Scientist: The target is the allosteric domain of the aspartate carbamoyltransferase regulatory chain: MLTVDEILNGVVIDHITAGTGLGLYHMMELEKLHDASVALLQNVRSQKSGKKDIIKIEGDVSKLNFDILGYLDPKITITVIENGHIVNKIRPKQPQRLVNVIKCTNPRCVTSIEEGCDHIFTLTPSGRYRCVYCEQEFRVKP

The starting binder is a nanobody, numbered sequentially along its chain: DVQLVESGGGLVQPGGSLRLSCAASESIAGYLVMAWYRQGPGEQRELVAVISNQGETNYADSVKGRFTISRDNAKNMVYLLMSNLRPEDTAVYYCNRNSSGPWGQGTQVTVSS

Where does it sit?

Colleague: Against target strands carrying I78, V80, E82 and V87 to I90, beside helical F66 and D67 and the S62 loop. Nothing here is measured: every structure and outcome is a computed prediction.

Scientist: The first candidate changes binder N to I at position 98, in CDR3, where asparagine grazes target D60 and E82. Is the target held more firmly?

Colleague: No, about as firmly in the prediction, so N98 stays. Isoleucine packs against target V80 and E82, but binder Y31 and R97 lose contacts with target S62, perhaps cancelling the gain.

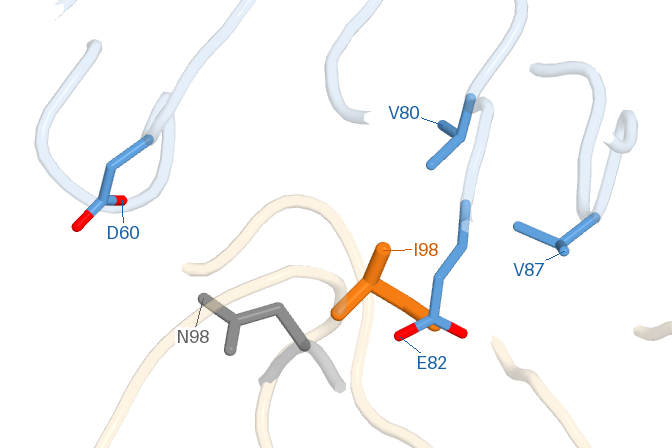
N to I at position 98 near target V80 and E82, with the old side chain gray, the new orange and the target blue. Here and below, any dashes link polar atoms that lie close in one sampled model; only those that persist from model to model count as bonds in the text.

Scientist: In CDR2, binder S52 rests against target I90. Does S to F at position 52 leave affinity intact?

Colleague: No, predicted affinity drops sharply, with no reliable pose. The ring probably needs more room than serine's spot offers.

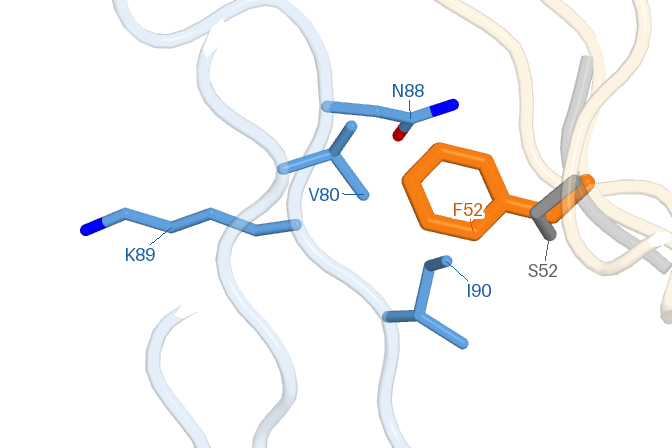
S to F at position 52, overlaid on the earlier pose, near target N88 and I90.

Scientist: Nearby, binder Q54 touches target I90 and P92. Does Q to L at position 54 weaken binding?

Colleague: Yes, greatly, in the prediction, and the placement becomes uncertain. Leucine might seem suited to those hydrophobic neighbours, but glutamine's polar tip may matter.

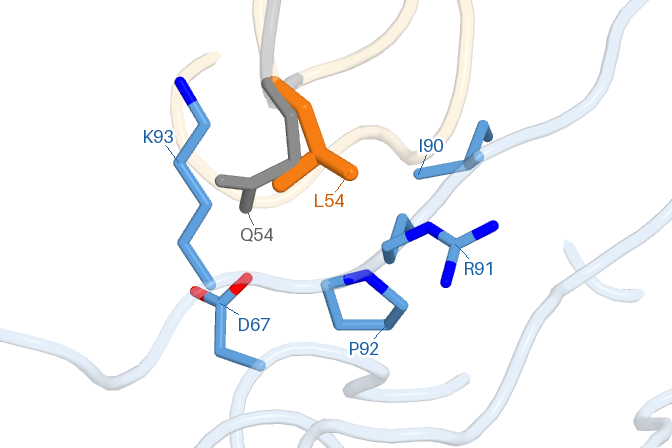
Q to L at position 54, overlaid on the earlier pose, near target I90 and P92.

Scientist: Binder V50 lies against target N88, and S52 against I90. Do V to M at position 50 and S to D at position 52 together tighten the hold?

Colleague: No, the modelled hold is far looser, without a dependable pose. Extra bulk or a charge beside I90 could be responsible; the substitutions can't be separated.

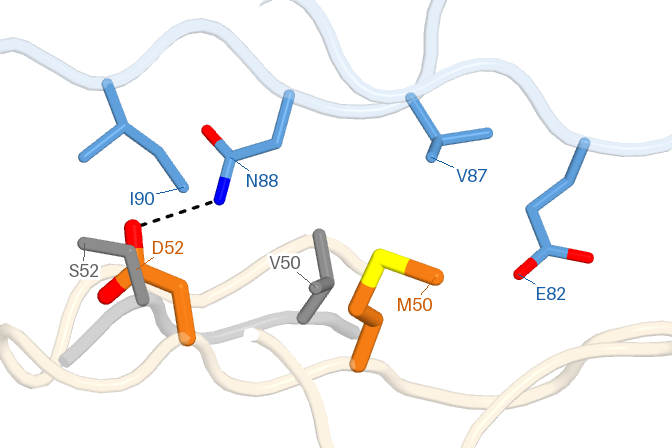
V to M at position 50 and S to D at position 52, near target N88 and I90.

Scientist: Does affinity survive Q to D at position 54 with N to S at position 98? The originals touch target I90 and P92, and faintly D60 and E82, respectively.

Colleague: No, computed affinity falls steeply, and no convincing complex emerges. Having seen leucine at 54, I suspect the loss of glutamine, but either substitution could contribute.

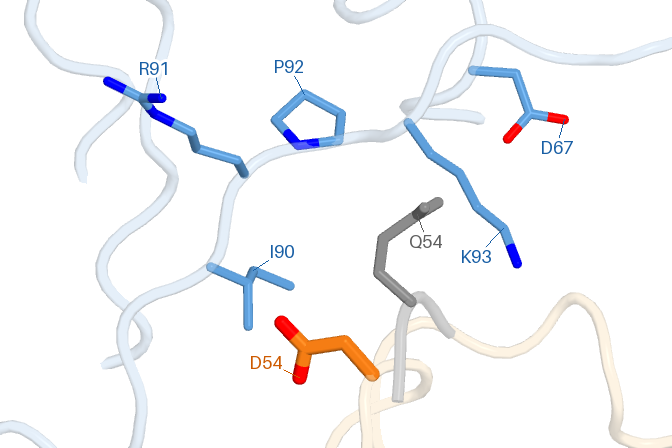
Q to D at position 54, near target I90 and P92.

Scientist: In CDR1, binder L32 nestles among target F66, I78, V80 and I90. Is L to T at position 32 a weaker binder?

Colleague: Yes, predicted to be much weaker, with no trustworthy pose. Small, polar threonine probably covers that hydrophobic patch poorly. The starting sequence remains the best design so far.

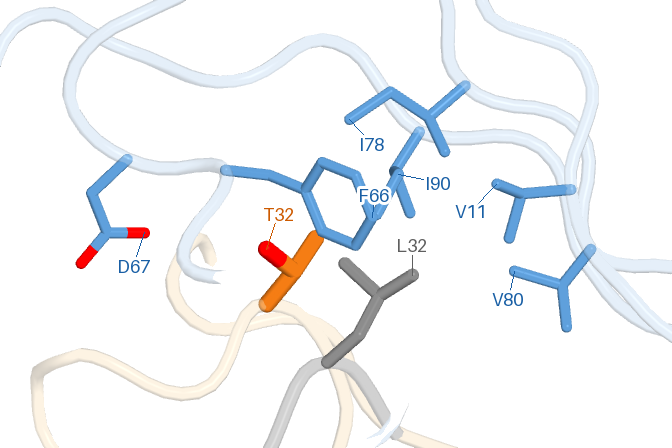
L to T at position 32, near target F66, I78, V80 and I90.

Scientist: Binder E56, in CDR2, makes a backbone hydrogen bond to target N88 and touches I90. Does E to Q at position 56 give a firmer grip?

Colleague: Yes, the predicted grip is firmer, and Q56 carries forward. It keeps both contacts and adds a hydrogen bond to target R91's backbone, though binder Q54 leaves target I90. An amide can donate a hydrogen bond where a carboxylate cannot, which likely helps.

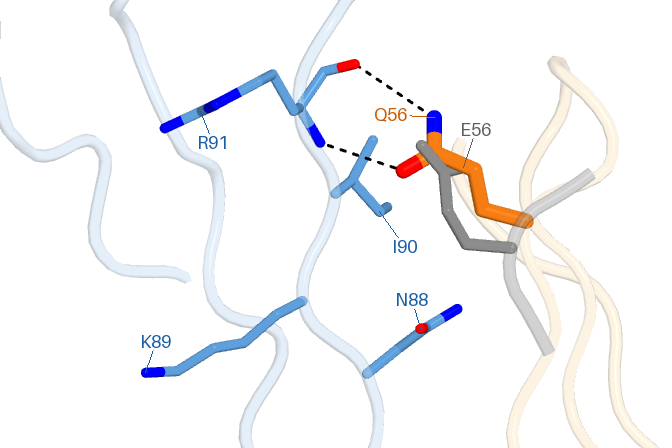
E to Q at position 56, near target N88, I90 and R91.

Scientist: The backbone of binder S99, in CDR3, hydrogen-bonds to target E82. Does S to Y at position 99 preserve affinity?

Colleague: No, expected affinity drops, so serine stays. Tyrosine and binder Y37 now pack against target E82, but the backbone bond disappears, perhaps displaced by the ring.

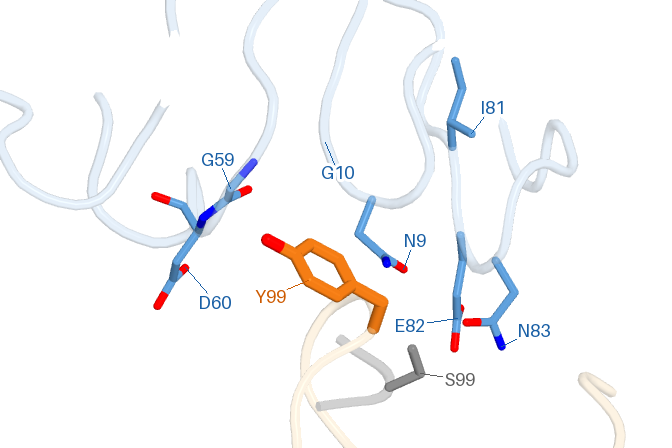
S to Y at position 99, near target E82 and N83.

Scientist: Binder G30, in CDR1, only brushes target S62 and L64. Does G to N at position 30 cost any strength?

Colleague: No, it's predicted to be about equivalent, and glycine stays. Asparagine merely skims those residues and target K63, apparently too distant to matter.

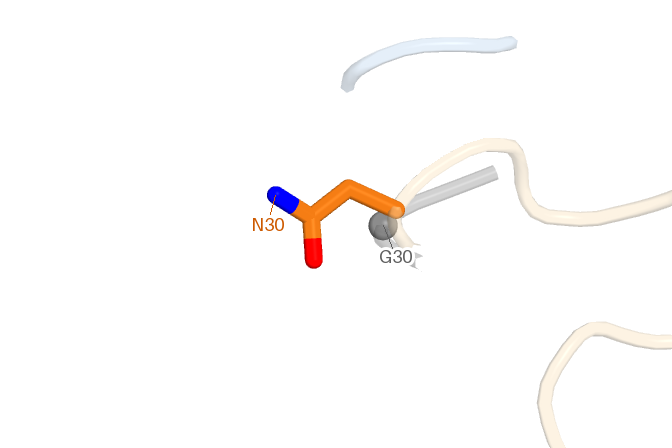
G to N at position 30, with no target residue close enough to draw.

Scientist: Back to binder V50, against target N88. Is binding firmer with V to S at position 50?

Colleague: Yes, firmer in the prediction, making this the best design so far. Serine hydrogen-bonds to target N88 and V87's backbone, suggesting this strand prefers a small polar partner. Binder N58 gains packing there and S99 another bond to target E82, while binder L32 loses target I78.

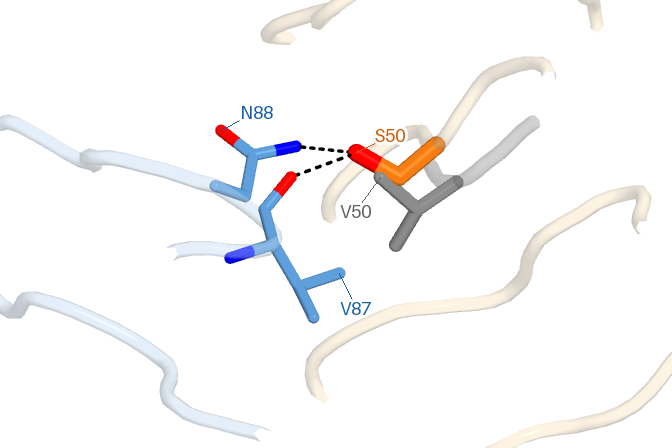
V to S at position 50, near target V87 and N88.

Scientist: That leaves binder L32 on target F66, V80 and I90. Does L to I at position 32 maintain affinity?

Colleague: Yes, predicted affinity is essentially unchanged, so leucine stays. Isoleucine trades target V80 for I78 and forms a backbone-to-backbone hydrogen bond with S62. Unlike threonine, it presumably keeps enough hydrophobic bulk.

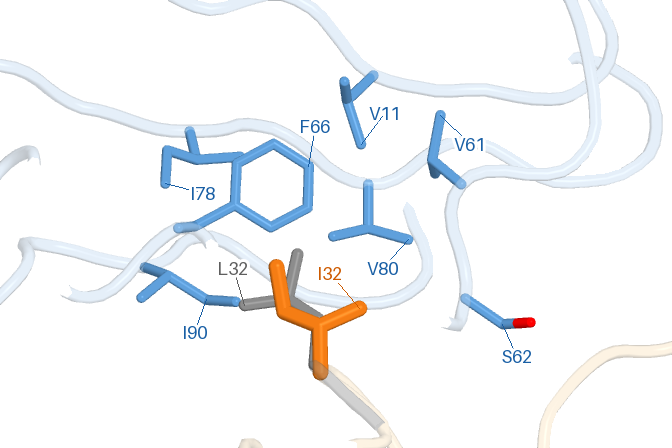
L to I at position 32, near target S62, F66, I78 and I90.

Scientist: Binder S52 still touches target I90. Does S to R at position 52 loosen binding?

Colleague: Yes, drastically, according to the prediction, which finds no credible pose. Serine stays. Every replacement so far is larger, so crowding seems plausible.

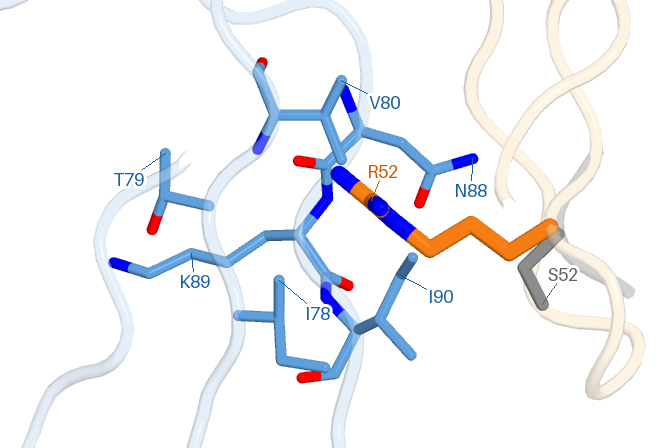
S to R at position 52, overlaid on the earlier pose, near target N88 and I90.

Scientist: Binder S99 now hydrogen-bonds to target E82 and N83, besides its backbone bond to E82. Does S to A at position 99 bind more firmly?

Colleague: No, the computed strength is similar, and serine remains. Alanine loses the side-chain bonds but packs against E82 and keeps the backbone bond. Considering tyrosine too, small size and that bond seem to matter more than the hydroxyl.

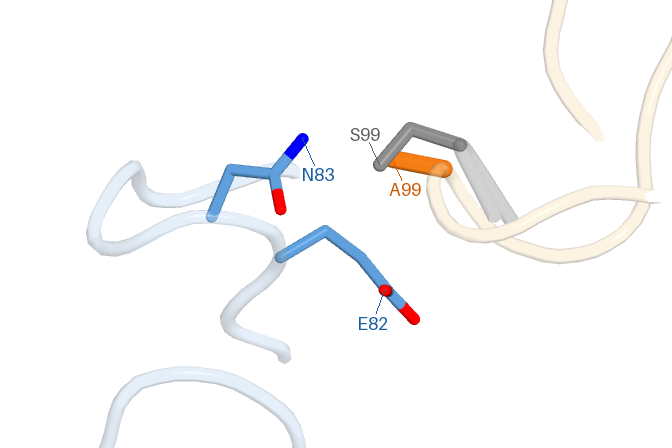
S to A at position 99, near target E82 and N83.

Scientist: In CDR3, binder R97 forms a salt bridge with target D60 and a hydrogen bond with S62. Is affinity intact after R to K at position 97?

Colleague: Yes, roughly intact as modelled, and arginine stays. Lysine loses both interactions and only grazes target E82, so they may contribute little.

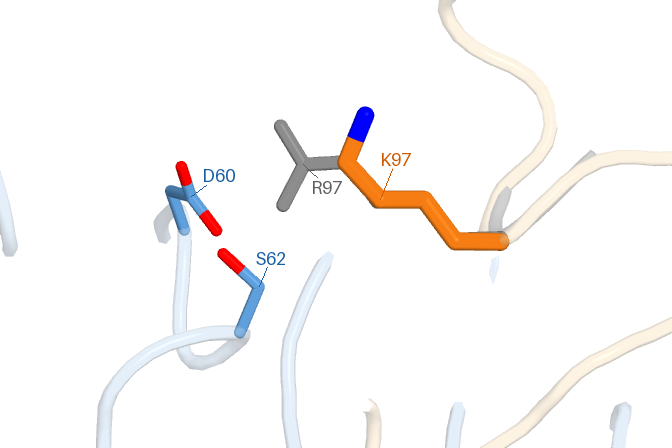
R to K at position 97, near target D60 and S62.

Scientist: Binder L32 contacts target F66, V80 and I90, while N53, in CDR2, scarcely reaches target D67. Do L to I at position 32 and N to K at position 53 make a weaker binder?

Colleague: Not weaker; stronger, in the prediction, and both are kept. K53 forms a salt bridge with target D67 and lies against F66. I32 keeps leucine's contacts, adds target L64 and S62, and bonds to S62's backbone. Binder V33 gains target N88, and Q54 gains F66. Since I32 alone changes little, lysine probably drives the gain, though they may cooperate.

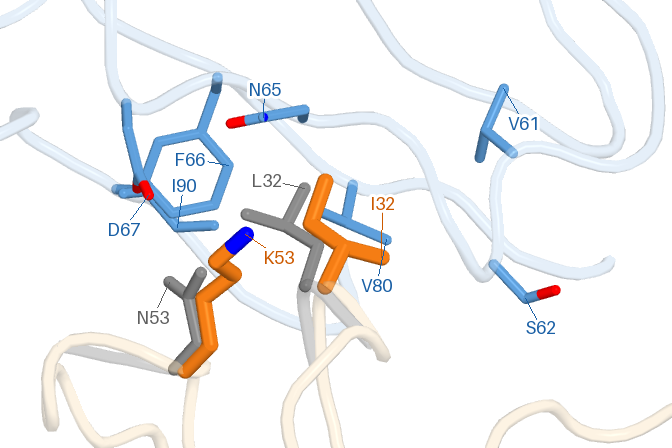
L to I at position 32 and N to K at position 53, near target S62, F66 and D67.

Scientist: Which design is best overall?

Colleague: That candidate, with I32, S50, K53 and Q56. It has a confidently modelled interface and far stronger predicted binding than the start: DVQLVESGGGLVQPGGSLRLSCAASESIAGYIVMAWYRQGPGEQRELVASISKQGQTNYADSVKGRFTISRDNAKNMVYLLMSNLRPEDTAVYYCNRNSSGPWGQGTQVTVSS

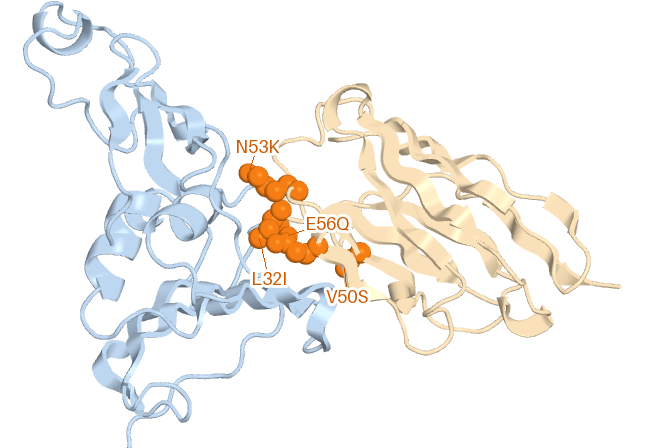
The final complex, target pale blue and binder pale orange, with substituted side chains as orange spheres.

Scientist: So what does this target want?

Colleague: The predictions favor leucine or isoleucine at binder position 32, covering target F66, V80 and I90. Along the target's V87 to R91 stretch, they favor hydrogen-bonding partners: serine at binder 50 and glutamine at 56. Lysine at 53 appears to suit target D67. They also favor keeping serine at 52, glutamine at 54 and a small residue at 99, whose backbone bonds to target E82. Binder positions 30, 97 and 98 tolerate the single substitutions tried, without gain. They disfavor bulk at 52 or 99, leucine at 54, and a small polar residue at 32.